# Designing a nanobody against a HAD domain protein

The target is a HAD domain-containing protein from Burkholderiales: MILFLDFDGVTHPFGCTIDQYFNRLNLLETWLRQQPGVNIVISSSWRVAHPFDEMQSFFSTDIQPRVIGATPIIKRDNWEQFDGEPPPTRFEREIEVTRWIAARAEPWHAWAALDDQAWLYKPFNPRVVLCDGRVGLTQRELARLDGILGLAPGLKV

The starting nanobody, numbered sequentially along its chain: QVQLVETGGGLVQAGGSLRLSCAASGNSPDINYFGWYRQAPGKQRELVAAIYLFGFTKYADSVQGRFTISRDNAKNAVYLQMNSLTPEDTAVYFCNAFFLDADYYNEIFDYWGQGTQVTVSS

Computed backbone of the complex, before any changes:
Amino acid sequence: MILFLDFDGVTHPFGCTIDQYFNRLNLLETWLRQQPGVNIVISSSWRVAHPFDEMQSFFSTDIQPRVIGATPIIKRDNWEQFDGEPPPTRFEREIEVTRWIAARAEPWHAWAALDDQAWLYKPFNPRVVLCDGRVGLTQRELARLDGILGLAPGLKV
Amino acid sequence: QVQLVETGGGLVQAGGSLRLSCAASGNSPDINYFGWYRQAPGKQRELVAAIYLFGFTKYADSVQGRFTISRDNAKNAVYLQMNSLTPEDTAVYFCNAFFLDADYYNEIFDYWGQGTQVTVSS
């Protein structure tokens, strides 16, 4: 199972101060430890500016091996990625996610996306969970992920 | 508009030390990346050291163990401590910075300083 993970507005509030970066990550990691079948693919624009091994290091040591990749980067000036046609100007992150899935030997894997920017996905995409970017992720978003991925909510026994 | 201002260059004897500083002026967002590059006469510009927002670093093999990059996020400043200098370290040293554009998808802003001369005499 794959979770496509954004950072800004998800793992920390959008526009936060430096000391607030990744302040919601412990909540996500607690959920990941309860859901051992879920792997992370980074969909954040941070992947444009940060090496993968640095971004992997933001996670706890036990979670780091479950951060397995990052989505391909679509740039508005890279027409070669689109057979010489102008790149799409809408739903860019959904396209990047879909390209990552399509590049797999087994592309049917259950997946969800956790993001704060609705306009980067087609309307009503049932696999996208939207955070309030002023706060970041909460238990409410994690409960929605359980439903999308066909997982039991953090139940005892 | 962000401007990068380098200081700390100069003339030093072989075996000596210098500390380069670079500060981003103006109202800049958090700088995702600082890099020190150098260019000797007739050579291509090369990466010397890089540091990311949370202290992840990279070094050229030729400077590993002699040079140390650090940053002060409160000041939007980067430093290069250069020890055990040799004449091969003589070059113009450039500060480079970039950060993610908060408003435009997958865009960065990329800035370069004017360079500071480091001359190591034998």
């Amino acid at each position: 199972m794959i979770l496509f993970l954004d950072f800004d507005g998800v793992t920390h509030p959008f526009g936060c101060t430096i000391d607030q970066y990744f302040n919601r990550l412990n909540l996500l990691e607690t959920w990941l430890r309860q859901q051992p079948g879920v792997n992370i693919v980074i969909s954040s624009s941070w992947r444009v500016a940060h090496p993968f091994d640095e971004m992997q290091s933001f996670f706890s040591t036990d979670i780091q091996p479950r951060v397995i990749g990052a989505t391909p980067i679509i740039k508005r000036d890279n027409w070669e990625q689109f057979d010489g046609e102008p790149p799409p100007t809408r739903f860019e992150r959904e396209i990047e996610v879909t390209r990552w899935i399509a590049a797999r030997a087994e592309p049917w894997h259950a997946w969800a996306a956790l993001d704060d920017q609705a306009w980067l996905y087609k309307p009503f995409n049932p696999r996208v969970v939207l955070c309030d970017g002023r706060v970041g992720l909460t238990q409410r978003e994690l409960a929605r992920l359980d439903g999308i991925l066909g997982l039991a909510p953090g139940l005892k026994v | 508009q962000v401007q990068l201002v380098e200081t700390g260059g100069g003339l030093v004897q072989a075996g000596g030390s210098l500390r380069l500083s670079c500060a981003a002026s103006g109202n800049s967002p958090d700088i995702n990346y600082f890099g020190w590059y150098r260019q000797a006469p007739g050579k291509q510009r090369e990466l010397v050291a890089a540091i990311y927002l949370f202290g992840f670093t990279k070094y050229a093999d030729s400077v590993q163990g002699r040079f140390t990059i650090s940053r002060d996020n409160a000041k939007n400043a980067v430093y290069l401590q250069m020890n055990s200098l040799t004449p091969e370290d003589t070059a113009v040293y450039f500060c480079n910075a970039f950060f993610l554009d908060a408003d435009y998808y997958n865009e960065i802003f990329d800035y370069w300083g004017q360079g500071t001369q480091v001359t190591v005499s034998s």

All structures and binding outcomes here are computed predictions, not measurements.

1. Is the effect of Y52I with K58L on affinity positive, negative, or null? Strongly negative, by prediction. In the binder's CDR2 loop, Tyr52 rests against target His50, Pro51 and Glu54, and Lys58 also meets that proline. With both replaced, the binder has no convincing placement, and this round cannot separate the two swaps.

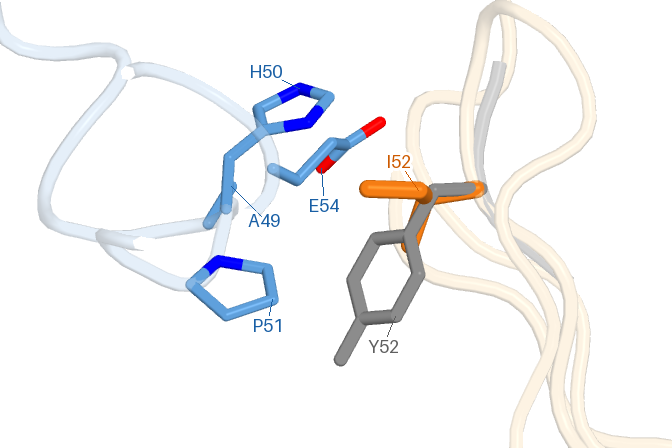
Y52I overlaid on the baseline pose near target His50, Pro51 and Glu54, with the old side chain gray, the new one orange and the target's residues blue. Dashes in these pictures mark polar contacts in a single prediction; some don't hold up in repeat predictions, and the text doesn't count them.

2. Is F54H worth making? Probably not; binding is predicted to fall sharply. Binder Phe54, in CDR2, sits among target Tyr21, Phe22, Trp46 and Phe58. Histidine yields no reliable complex, plausibly because its polar ring is a poor match for that greasy cluster.

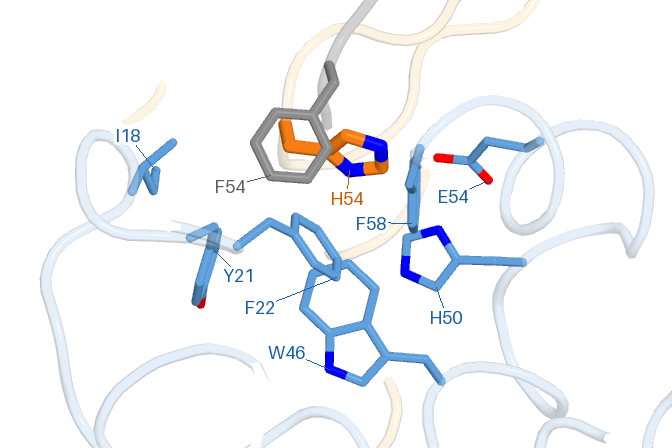
F54H among target Tyr21, Phe22, Trp46 and Phe58.

3. Suppose someone swaps in N106S. Would that be an upgrade? No, a large predicted downgrade. Binder Asn106, in CDR3, touches target Val48 and Ile73 and hydrogen-bonds to Glu96 and the Ile74 backbone. With serine the docking becomes uncertain, perhaps because a short hydroxyl cannot bridge partners that an amide reaches together.

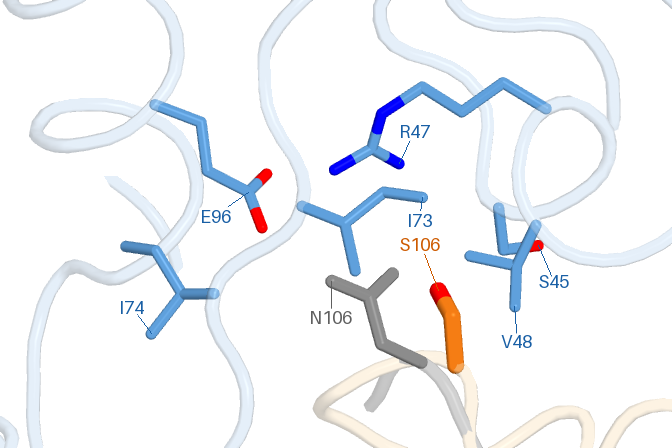
N106S beside target Val48, Ile73, Ile74 and Glu96.

4. Does F98L with Y105F help or hurt? Neither, as modelled, and the baseline stays. In CDR3, Leu98 gives up Phe98's contact with target Ala49. Phe105 keeps the tyrosine's packing against target Glu92, Arg93, Glu96 and Leu120, but loses its hydrogen bonds to Arg93 and Glu96. Those bonds may be dispensable, or new contacts from binder Ala102 and Ile108 may compensate.

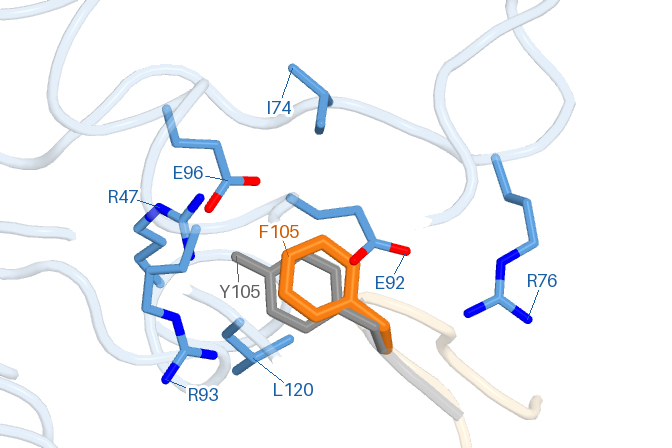
Y105F against target Glu92, Arg93, Glu96 and Leu120.

5. Is binding lost with F54Y and L100S? Yes, predicted binding declines steeply, leaving no dependable structure. Tyrosine brings a hydroxyl to the target's aromatic cluster, while serine removes a CDR3 leucine that covers target Ser45, Trp46, Val48 and Ala49. Both put polarity at largely nonpolar contacts, so either could be responsible.

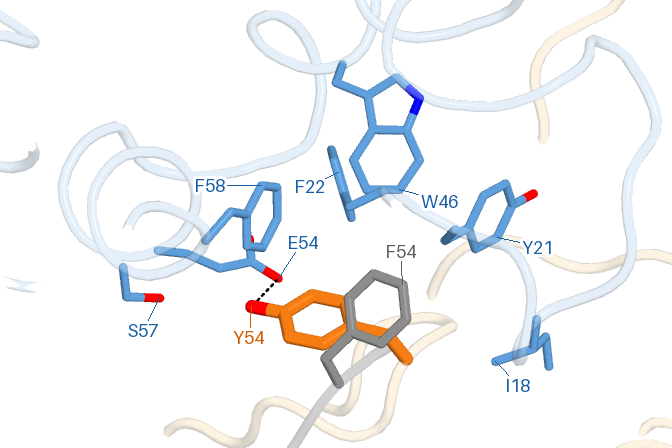
F54Y among target Tyr21, Phe22, Trp46 and Phe58.

6. Is the effect of D30A with F98W positive, negative, or null? Negative for computed affinity. Binder Asp30, in CDR1, touches target Ile18 and hydrogen-bonds to Tyr21; alanine does neither. Trp98 still meets target Ala49, so the lost CDR1 contacts are the likelier cause, though neither swap is tested alone.

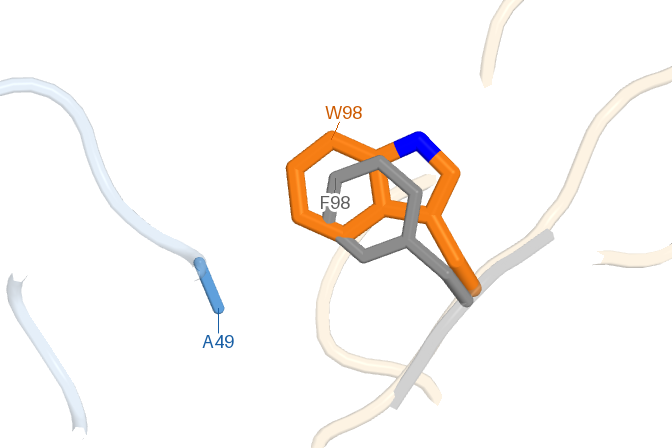
F98W next to target Ala49.

7. Are F56K and N106L worth making together? Probably not; a steep fall in binding is predicted, with no settled docking. Binder Phe56, in CDR2, lies across target Pro51, Asp53 and Glu54. Lysine might suit those acids, but it sacrifices the ring, and leucine at binder position 106 cannot make asparagine's side-chain hydrogen bonds. Either loss could matter.

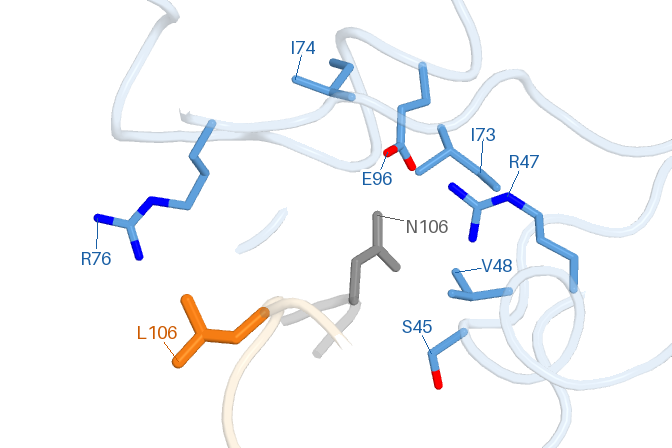
N106L beside target Val48, Ile73, Ile74 and Glu96.

8. Suppose Y52G goes in. Is that an upgrade? No, a severe downgrade in predicted binding. Glycine leaves no side chain to lay against target His50, Pro51 and Glu54, and no trustworthy complex emerges. The tyrosine's packing appears important, although glycine may also loosen the loop.

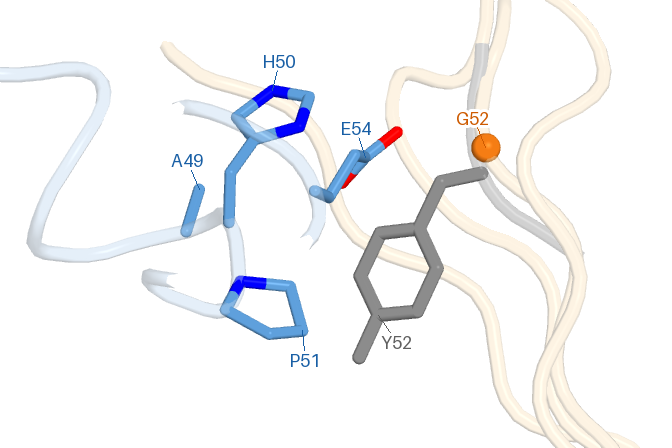
Y52G near target His50, Pro51 and Glu54.

9. Does A102E with N106G help or hurt? It hurts predicted binding badly, leaving the binder's position unresolved. Binder Ala102, in CDR3, has no lasting contact to lose, whereas glycine removes the amide that links to target Ile74 and Glu96. That loss echoes round 3, but the added negative charge may contribute.

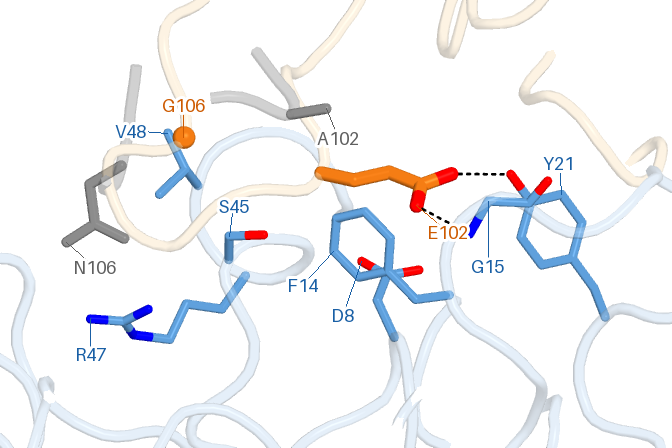
N106G and A102E with target Asp8, Phe14, Ser45 and Val48.

10. Is binding lost with D30R and A102R? No, a gain is predicted, and both swaps enter the baseline. Arg30 keeps the contact with target Ile18 and the hydrogen bond to Tyr21, now also leaning on that ring and bonding to the Cys16 backbone. Arg102 reaches where alanine does not, forming a salt bridge with target Asp116, bonding to the Asp8 backbone and touching Phe14 and Gln117. Binder Asn106 gains a bond to target Ser45, while binder Asn32 and Leu100 lose some packing. Length and positive charge plausibly help, but the credit belongs to the pair.

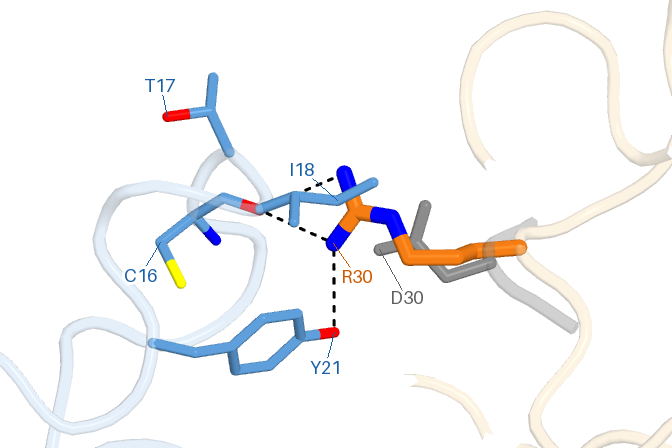
D30R beside target Cys16, Ile18 and Tyr21.

11. Is the effect of Y52R positive, negative, or null? Strongly negative for modelled affinity. Arginine gains a salt bridge with target Glu54 and a hydrogen bond to the Ala49 backbone, but drops tyrosine's contact with His50. Binder Arg30 also loses target Cys16 and Ile18, and binder Phe56 loses target Pro51. A new charge pair apparently cannot replace the ring's fit.

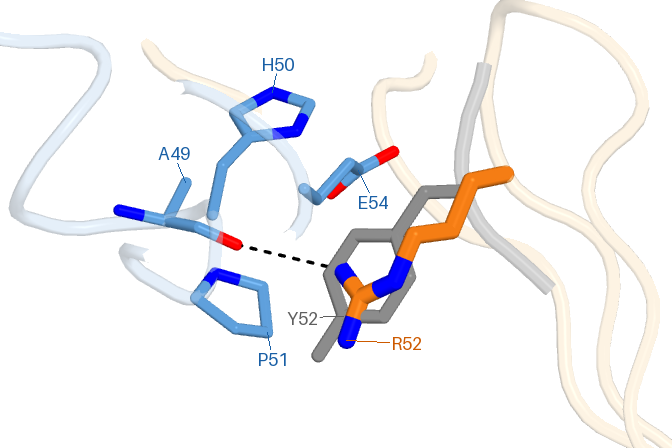
Y52R with target Ala49, His50, Pro51 and Glu54.

12. Is N32E together with Y52R worth it? Probably not; binding is predicted to fall. Arg52 again pairs with target Glu54 and abandons His50. In CDR1, Glu32 keeps asparagine's hydrogen bond to target His50 and adds contact with Ala49, while binder Arg30 trades target Cys16 and Ile18 for Asp8 and Trp46. The decline is milder than with Y52R alone, suggesting that Glu32 offsets some of the damage.

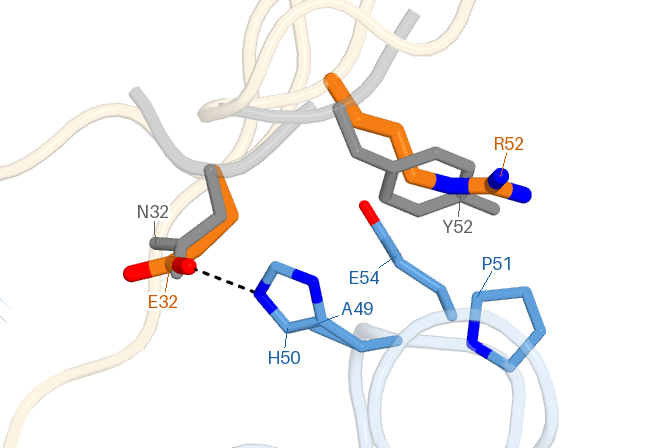
Y52R and N32E with target Ala49, His50, Pro51 and Glu54.

13. Suppose someone swaps in L53R. Would binding be upgraded? No, a downgrade is expected. Binder Leu53, in CDR2, rests on target Tyr21, whereas arginine only grazes Tyr21, Trp46 and His50. Binder Arg30 and framework Asn73 lose packing too, so a long, charged side chain here may unsettle its neighbors.

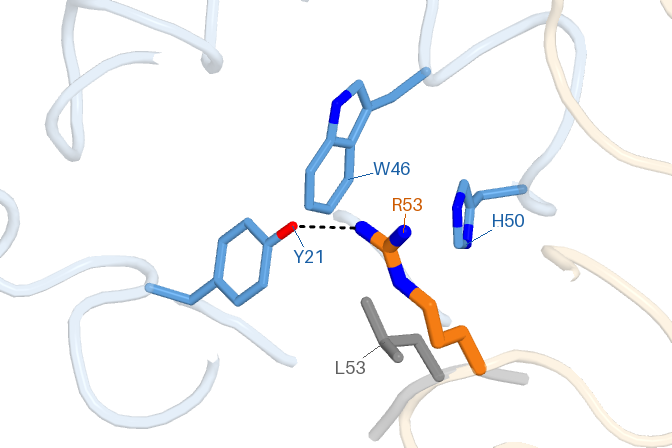
L53R near target Tyr21, Trp46 and His50.

14. Does Y52D with N106V help or hurt? It hurts greatly in the prediction, which finds no credible arrangement. Aspartate replaces a ring with a negative charge near target Glu54, and valine cannot reproduce asparagine's bonds to target Ser45, Ile74 and Glu96. Both binder positions are sensitive on their own, so both may contribute.

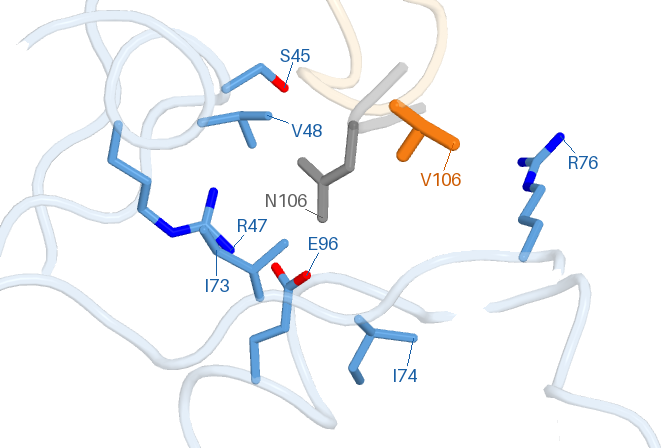
N106V overlaid on the baseline pose near target Ser45, Ile74 and Glu96.

15. Is binding lost with Y52T and Y105F? Yes, computed binding drops heavily, with no well-defined complex. Threonine removes the ring facing target His50 and Pro51, and phenylalanine removes the hydroxyl near target Arg93 and Glu96. Since Y105F is tolerated in round 4's pairing, suspicion falls mainly on Y52T.

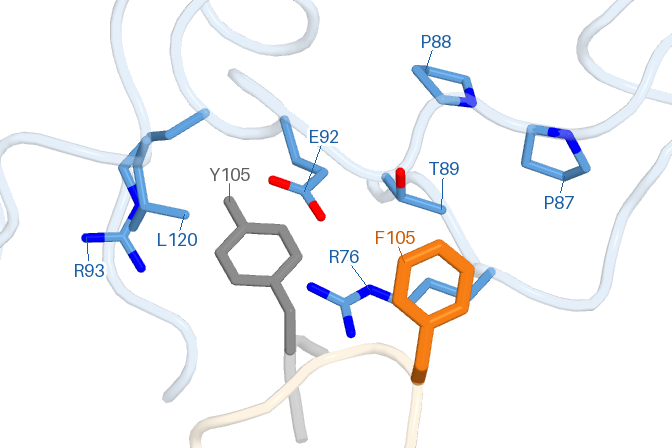
Y105F overlaid on the baseline pose near target Glu92, Arg93 and Leu120.

16. Is the effect of N32D with F109D positive, negative, or null? Positive for predicted affinity, and both join the baseline. Asp32 retains the hydrogen bond to target His50 and adds packing against it and Ala49. CDR3 position 109 makes no persistent contact before or after, and other contacts are both gained and lost. An acid may suit the histidine, as round 12 also hints, but F109D could be acting indirectly.

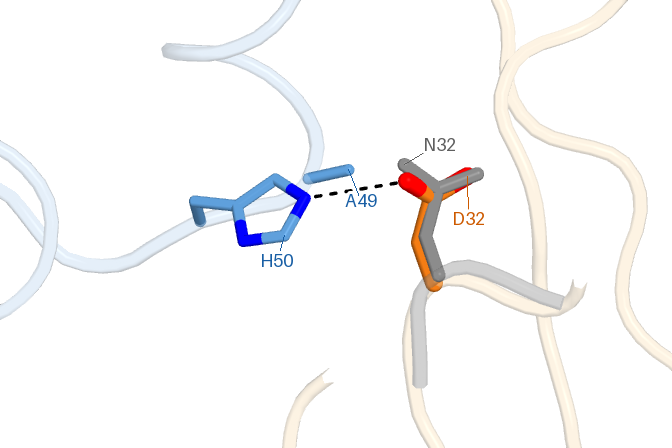
N32D beside target Ala49 and His50.

17. Is F54L worth making? Probably, yes. A gain in binding is predicted, and the baseline takes the swap. Leucine meets the same target residues as phenylalanine (Ile18, Tyr21, Phe22, Trp46 and Phe58), while binder Leu53 regains target Tyr21. The cluster seems to need a nonpolar partner, not necessarily a ring, though such similar contacts only partly explain the gain.

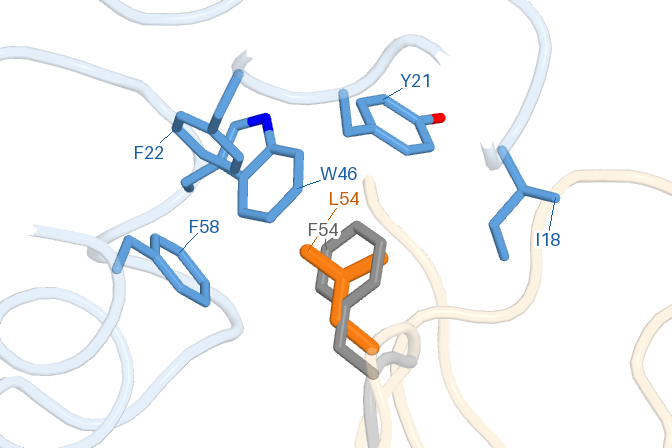
F54L among target Ile18, Tyr21, Phe22, Trp46 and Phe58.

18. Suppose P29F and F98A go in. Is that an upgrade? No, more of a wash for predicted binding, so the baseline stands. CDR1 position 29 has no stable contact with either side chain. Ala98 loses target Ala49, and binder Asn73 loses target Ile18. As in round 4, Phe98's contact looks expendable.

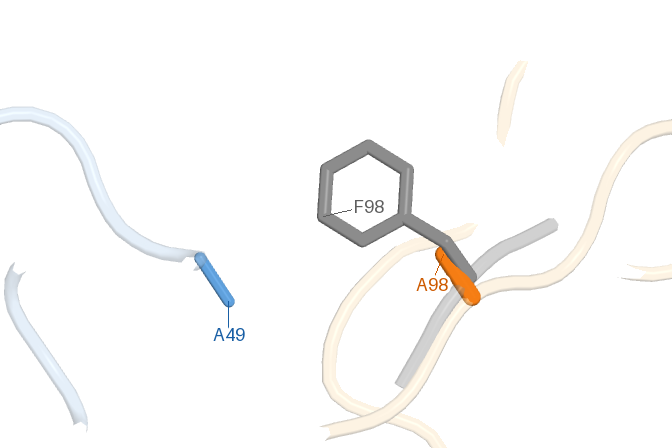
F98A next to target Ala49.

The best design carries D30R, N32D, F54L, A102R and F109D, and is predicted to bind far better than the start: QVQLVETGGGLVQAGGSLRLSCAASGNSPRIDYFGWYRQAPGKQRELVAAIYLLGFTKYADSVQGRFTISRDNAKNAVYLQMNSLTPEDTAVYFCNAFFLDRDYYNEIDDYWGQGTQVTVSS

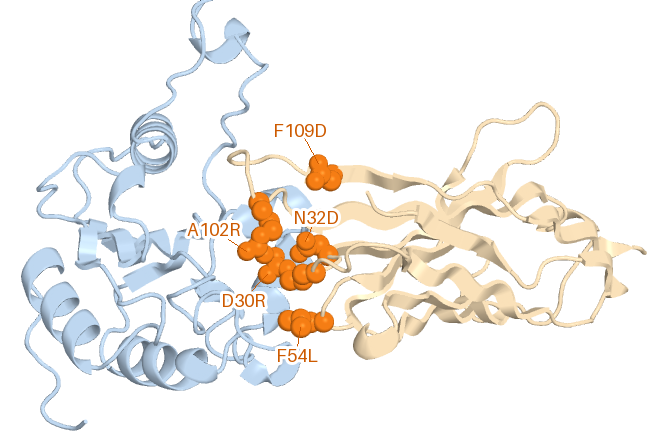
The final complex, with the target pale blue, the binder pale orange and the changed side chains as orange spheres.

What, then, does this target want from a binder? The predictions favor a nonpolar side chain at binder position 54, with leucine the best tried, in the target's aromatic cluster. They favor Tyr52 against target His50 and Pro51, and Asn106 bonding to target Glu96 and the Ile74 backbone. Binder Leu53, Phe56, Leu100 and a ring at 105 supply further packing, although only Leu53 is tested alone.

They also favor, as pairs, binder Arg30 with Arg102 and Asp32 with Asp109. In the confidently modelled final interface, Arg30 forms a salt bridge with target Asp8, and binder Asp32 bonds to target His50. Binder Arg102's earlier contacts do not appear there, so its role is less certain.

The predictions argue against polar side chains at binder position 54, arginine at 53, and every tested replacement of Tyr52 or Asn106, even one that adds a salt bridge.